A binder for this site on D-alanine--D-alanine ligase from Acropora cervicornis faces a mixed chemical problem. Aromatic and aliphatic side chains lie beside strand and loop backbone that offers hydrogen bonds, and charged residues, mostly basic, surround both. The starting design, a 66-residue minibinder, meets this surface with a helix and a small set of strands. All structures here are computed, and the effect of each sequence change is likewise inferred from prediction, not measurement.

Target sequence: MDKLKTRNTLLADQSVPCAEGFVHHKGDSVTLGKVFYPCVVKASKGEDTKGVRLAKDQQSFLAALEHALSFSDQVIVERFIEGREIRCAVVESVRTGQLKALSCIEYNVRQDDIRKTEDKLMLNEMGLPLGKMKVENWFLDPAKDGDLISRIQHYSCQAFKALGLKDFGIFDFRVDHNGSPFLLECNLFCSFGPQSVLNAIAKDSGFTDKELFDLMVDNALLRRKKPLNGFPYSKKLIDA

Starting binder sequence: MDEDFKELLKRAIKVLKYFDFDPDDLDPDDIDNISFSVGAFPDNSEIIFKFFDKSGKLKYKFKFKF

Substitutions are always in the binder. Each round is compared with the baseline, the best design up to that point.

In round 1, incorporating p.Leu8Tyr + p.Val38Ile + p.Ala40Gln is predicted to boost affinity. On the binder's helix, Tyr8 keeps the leucine's contact with target Phe213 and also reaches Lys210. On the first strand, Ile38 lies against target Phe168, Phe192 and Met216, as valine does, and adds a backbone hydrogen bond with Cys190. Gln40 retains the alanine's backbone pairing with target Leu188, while its amide bonds to the backbone of Lys166 and Phe168, which a methyl group cannot do. Elsewhere, binder Asp20 gains salt bridges with target Arg224 and Lys226. The credit cannot be divided among the substitutions, and all three enter the baseline.

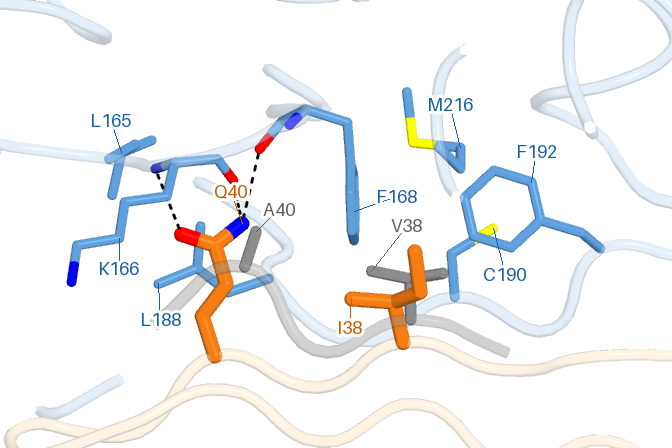
The p.Val38Ile + p.Ala40Gln substitutions near target Lys166, Phe168, Leu188, Cys190 and Phe192, with old side chains gray, new ones orange and target residues blue. Each close-up shows one of several predicted models, with close polar atoms joined by dashes; the description keeps to bonds found in a majority of the models.

Round 2 places p.Asp4Glu on the binder, and predicted binding is flat against the baseline. Asp4, in the helix, has no persistent contact with the target. The longer glutamate brings its charge near target Asp209, an unfavorable pairing that seems to matter little at this edge of the interface. Asp4 stays.

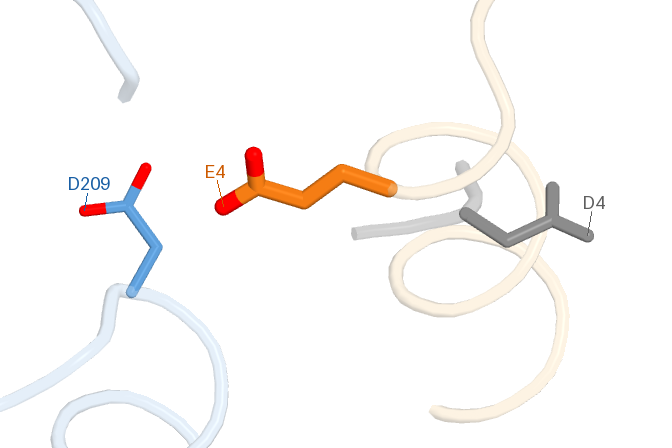
The p.Asp4Glu substitution beside target Asp209.

As a result of p.Ser35Asp in round 3, a large gain in affinity is predicted. Ser35, on the first strand, bonds to the backbone of target Glu125 and touches Met126. Aspartate exchanges these for hydrogen bonds to target Ser191 and the backbone of Gly193, while binder Ser37 gives up its own bond to Ser191. A carboxylate is a good acceptor, and it plausibly helps by tying this position to the target segment along which the strand already runs. Asp35 joins the baseline.

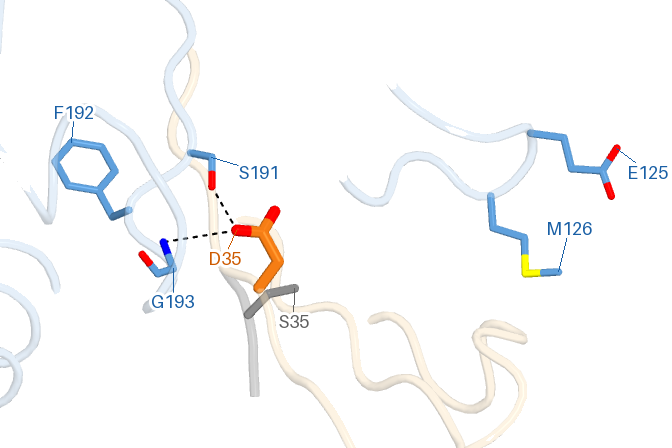
The p.Ser35Asp substitution with target Glu125, Met126, Ser191 and Gly193.

Round 4 examines p.Asp20Ser, and the prediction is reduced binding. Asp20, in the loop after the binder's helix, forms salt bridges with target Arg224 and Lys226, whereas the neutral serine only grazes Lys226. Losing this charge pairing may account for the drop in this baseline, although contacts also shift elsewhere, with binder Tyr8 leaving target Pro194 and binder Phe19 leaving Ala220. Asp20 is retained.

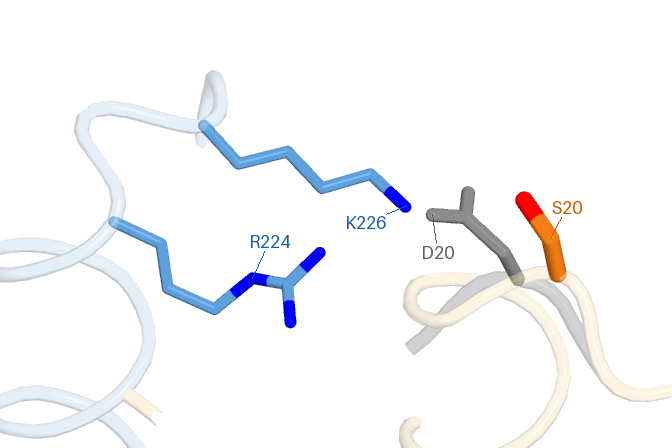
The p.Asp20Ser substitution with target Arg224 and Lys226.

Incorporating p.Phe36Val in round 5 is expected to raise affinity substantially. Phe36, on the first strand, pairs its backbone with target Phe192 and rests against Phe192, Phe213 and Met216. Valine loses Met216 but keeps the aromatic partners and extends the backbone pairing to target Gly193, as binder Asp35 releases its bond to that residue. A small, beta-branched side chain favors strand geometry and probably lets the backbones fit together better than a bulky ring allows. Val36 is carried forward.

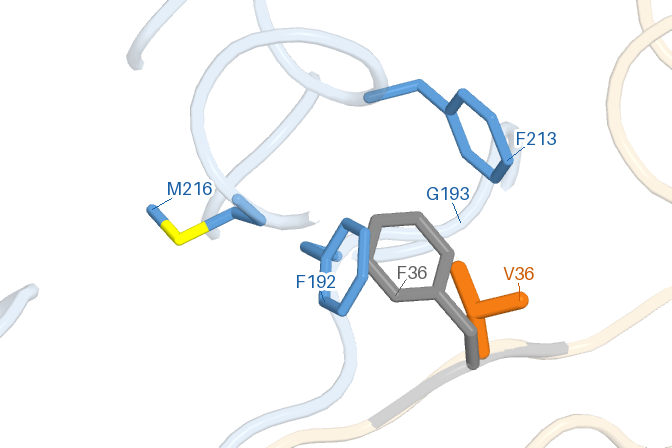
The p.Phe36Val substitution among target Phe192, Gly193, Phe213 and Met216.

With p.Ile47Phe on the binder in round 6, predicted binding is far below the baseline. Ile47, on the second strand, only brushes target Phe192 and Val217. Phenylalanine presses on these and on Met216 and Ala220, but the binder's helix loses contacts: Ala12 with target Phe213, Phe19 with Val217, and the backbone hydrogen bond of Tyr18 to Arg224. The ring seems to gain its packing by crowding the helix out of position. Ile47 stays.

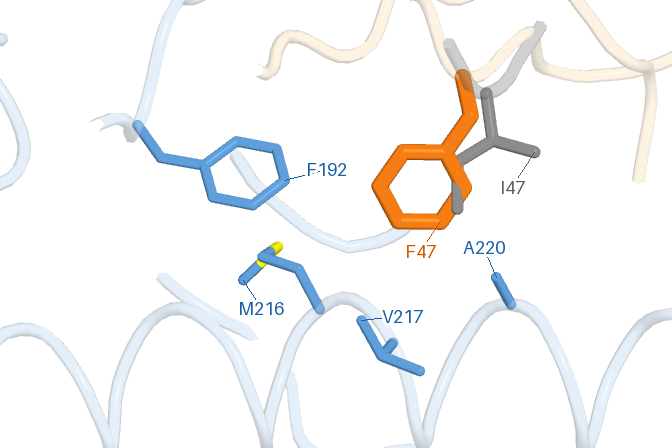
The p.Ile47Phe substitution against target Phe192, Met216, Val217 and Ala220.

As a result of p.Asp4Glu + p.Arg11Tyr + p.Ser45Leu in round 7, much predicted affinity is lost. Glu4 now forms a salt bridge with target Lys203, though it again lies near Asp209. Arg11, in the binder's helix, touches target Phe213 and, despite the like charge of Lys210 nearby, forms a salt bridge with Asp214. Tyrosine reduces that bridge to a hydrogen bond and adds packing on Pro232. On the second strand, Ser45 skims target Asp167, and leucine adds only glancing contacts with Phe168, Met216 and Ala220. Binder Tyr8 and Ala12 both leave target Phe213, and binder Val15 leaves Val217. Since p.Asp4Glu alone is neutral on an earlier baseline, suspicion falls on the other substitutions, which cannot be separated. None is kept.

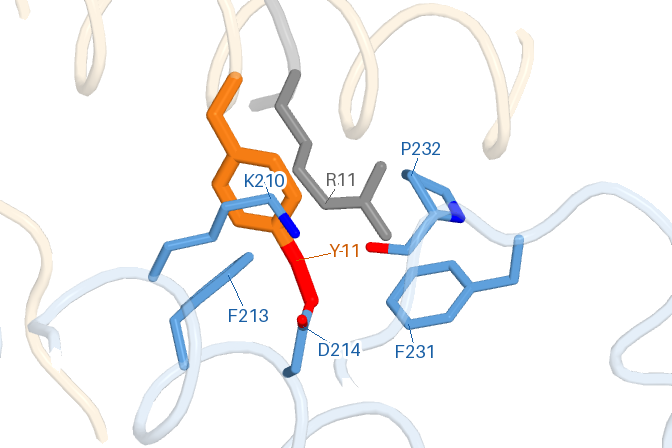
The p.Arg11Tyr substitution with target Lys210, Phe213, Asp214 and Pro232.

Round 8 looks at p.Asp4Glu + p.Ser37Leu + p.Gly39Glu, with essentially no predicted effect on binding. Glu4 once more approaches target Asp209. On the first strand, Leu37 keeps the serine's contact with target Ser191 and adds Phe189, and Glu39 leans on Phe189, which glycine scarcely reaches. Covering this ring brings no net benefit, although opposing effects could cancel. The baseline is unchanged.

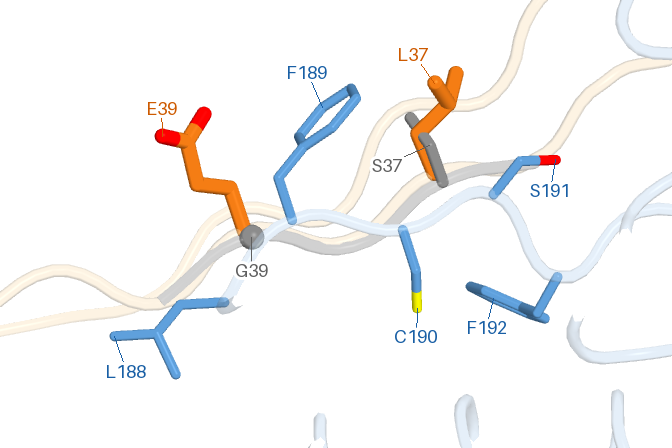
The p.Ser37Leu + p.Gly39Glu substitutions near target Phe189 and Ser191.

Incorporating p.Phe64Tyr in round 9 is not expected to alter affinity appreciably. Phe64, on the third strand, lies against target Arg224, and tyrosine preserves this contact while adding a hydrogen bond to the same residue. Such a bond may be worth little where water can satisfy the arginine equally well. Phe64 stays.

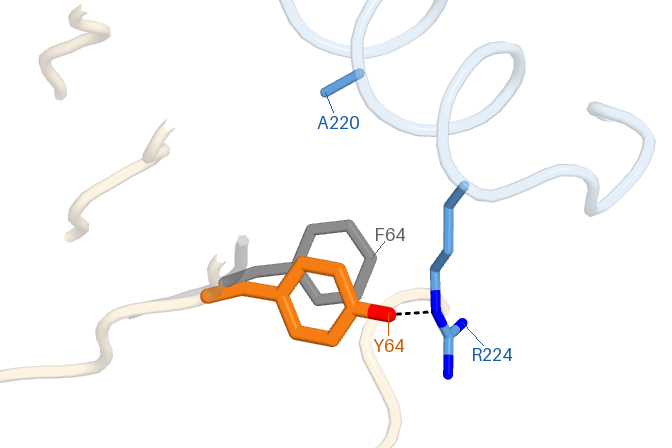
The p.Phe64Tyr substitution beside target Ala220 and Arg224.

Round 10 puts p.Asp20Ser on a binder that now carries Val36, and predicted binding is level with the baseline. The salt bridges to target Arg224 and Lys226 again disappear, leaving serine in faint contact with Leu228 and Phe231. This time the binder shifts on the target: its Phe21 meets target Tyr233, and its Asp22 and Asp25 engage target Lys235 through a backbone hydrogen bond and a salt bridge, respectively. These contacts may compensate, and the contrast with round 4 suggests that the value of Asp20 depends on context. The serine is not adopted.

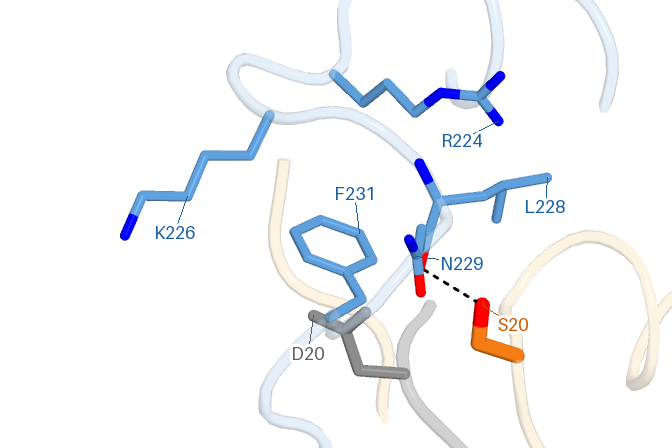
The p.Asp20Ser substitution with target Arg224, Lys226, Leu228 and Phe231.

As a result of p.Ser37Leu + p.Phe64Leu + p.Phe66Leu in round 11, modelled affinity falls sharply. Leu37 again adds target Phe189 to its contact with Ser191. On the third strand, Phe64 rests on target Arg224, and Phe66 on Ala220, Arg223 and Arg224; Leu64 hardly reaches Arg224, and Leu66 keeps only Ala220. Binder Phe19 also loses target Val217 and Ala220. Flat aromatic faces suit arginine side chains, and Leu37 is tolerated in the round 8 combination, so removal of the rings is the likelier cause, though no substitution is isolated. All are discarded.

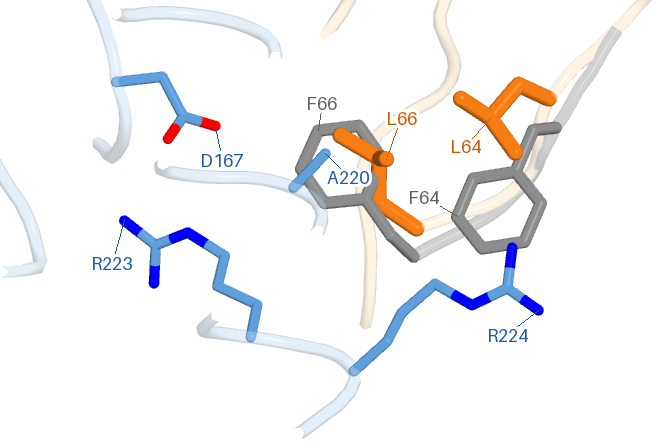
The p.Phe64Leu + p.Phe66Leu substitutions with target Ala220, Arg223 and Arg224.

Round 12 tests p.Ile38Phe, and the prediction is much weaker binding. Like Ile38, phenylalanine contacts target Phe168 and Phe192 and pairs its backbone with Cys190, and it also reaches Met216. However, binder Ala12 leaves target Phe213, binder Tyr8 leaves Asp209, and binder Tyr18 loses its backbone bond to Arg224. As in round 6, a ring too large for the space appears to disturb the helix. Ile38 is retained.

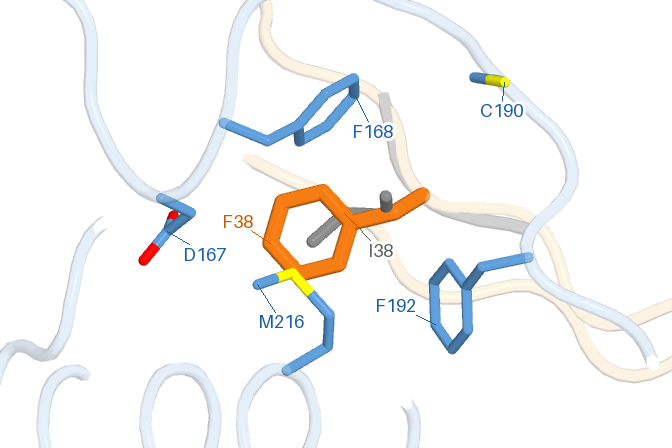
The p.Ile38Phe substitution among target Phe168, Cys190, Phe192 and Met216.

Incorporating p.Ser37Asn in round 13 is predicted to reduce affinity. Ser37 touches target Ser191, and asparagine adds Phe189 without forming a hydrogen bond. The contacts do not clearly explain the loss. Because the larger leucine is tolerated in round 8, an unpaired amide or asparagine's weak preference for strands is a more plausible cause than size. Ser37 stays.

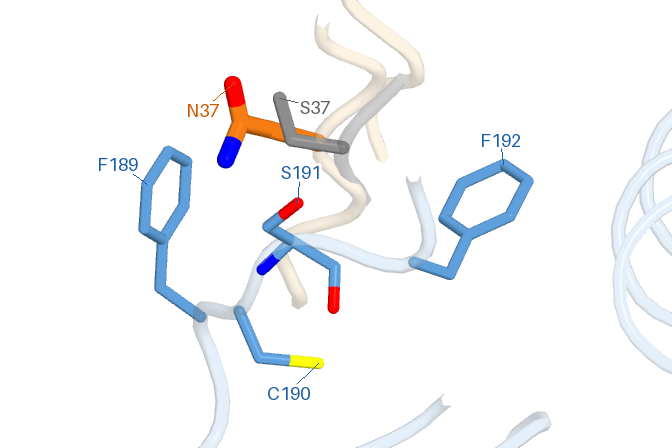
The p.Ser37Asn substitution beside target Phe189 and Ser191.

With p.Phe41Trp on the binder in round 14, computed binding is about the same as the baseline. Phe41, on the first strand, makes no lasting target contact, while the larger indole reaches target Phe189. As in round 8, added contact with that ring goes unrewarded, and Phe41 remains.

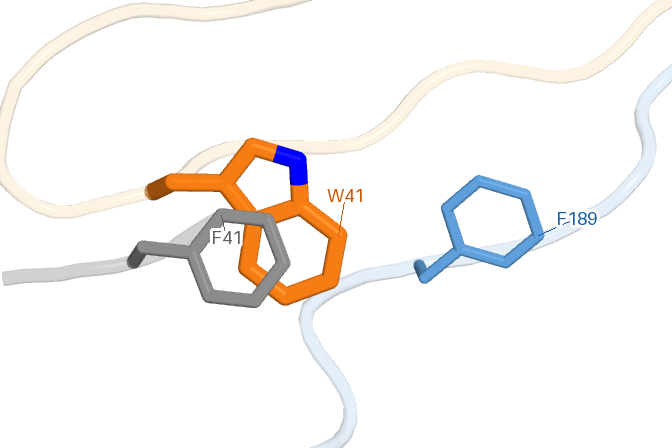
The p.Phe41Trp substitution next to target Phe189.

As a result of p.Asp20Gln in round 15, predicted affinity is neither gained nor lost to any clear degree. Glutamine gives up the salt bridges with target Arg224 and Lys226 and only skirts Leu228. Together with round 10, this suggests that the bridges are dispensable in the current baseline. Asp20 is kept, since the replacement offers no advantage.

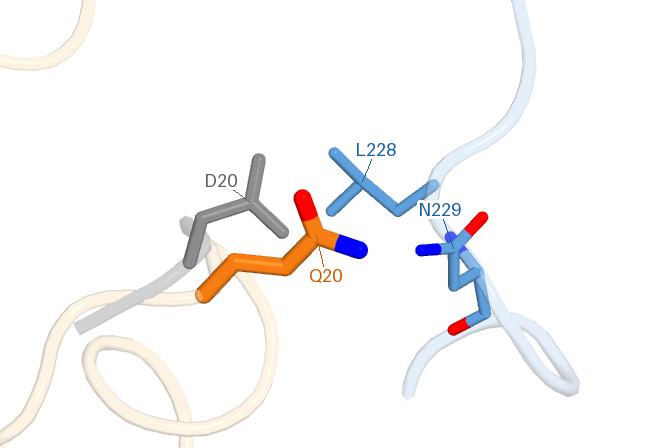
The p.Asp20Gln substitution near target Leu228 and Asn229, with the old binder laid onto the new pose.

The best design overall is the baseline set in round 5, carrying p.Leu8Tyr + p.Ser35Asp + p.Phe36Val + p.Val38Ile + p.Ala40Gln. It is predicted to bind far better than the starting design, and its interface is modelled with confidence.

Final binder sequence: MDEDFKEYLKRAIKVLKYFDFDPDDLDPDDIDNIDVSIGQFPDNSEIIFKFFDKSGKLKYKFKFKF

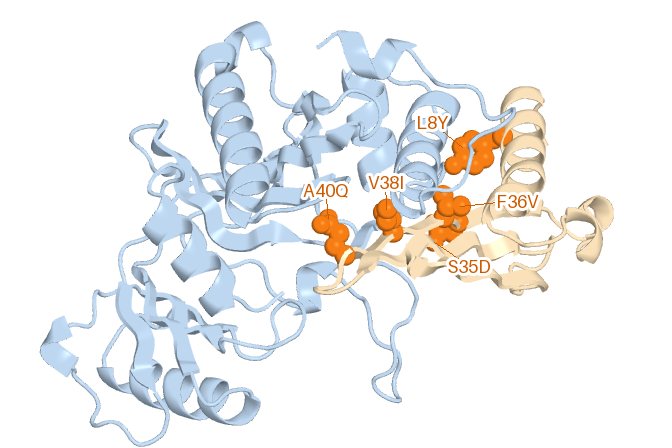
The whole final complex, with the target pale blue, the binder pale orange and the side chains that differ from the start as orange spheres.

The predictions favor a binder strand that pairs its backbone with target Leu188, Cys190, Phe192 and Gly193. The clearest gains come from aspartate at binder position 35, bonding to target Ser191, and a compact valine at 36. Isoleucine at 38 and glutamine at 40, adopted together with tyrosine at 8, supply aliphatic packing and polar bonds around target Phe168. The binder's helix covers target Phe213, Val217 and Leu221 through Tyr8, Ala12, Val15, Tyr18 and Phe19, with Arg11 facing target Asp214. Aromatic rings at binder positions 64 and 66 appear to suit target Arg223 and Arg224, although the evidence for these rings and for Arg11 comes from combined substitutions.

The predictions disfavor phenylalanine at binder positions 36, 38 and 47, and asparagine at 37. They show no benefit from extra contact with target Phe189, a longer acid at binder position 4 or a hydroxyl at 64, and the acid at 20 helps only in some contexts. Overall, they favor side chains sized so that both strand and helix can sit close to the target.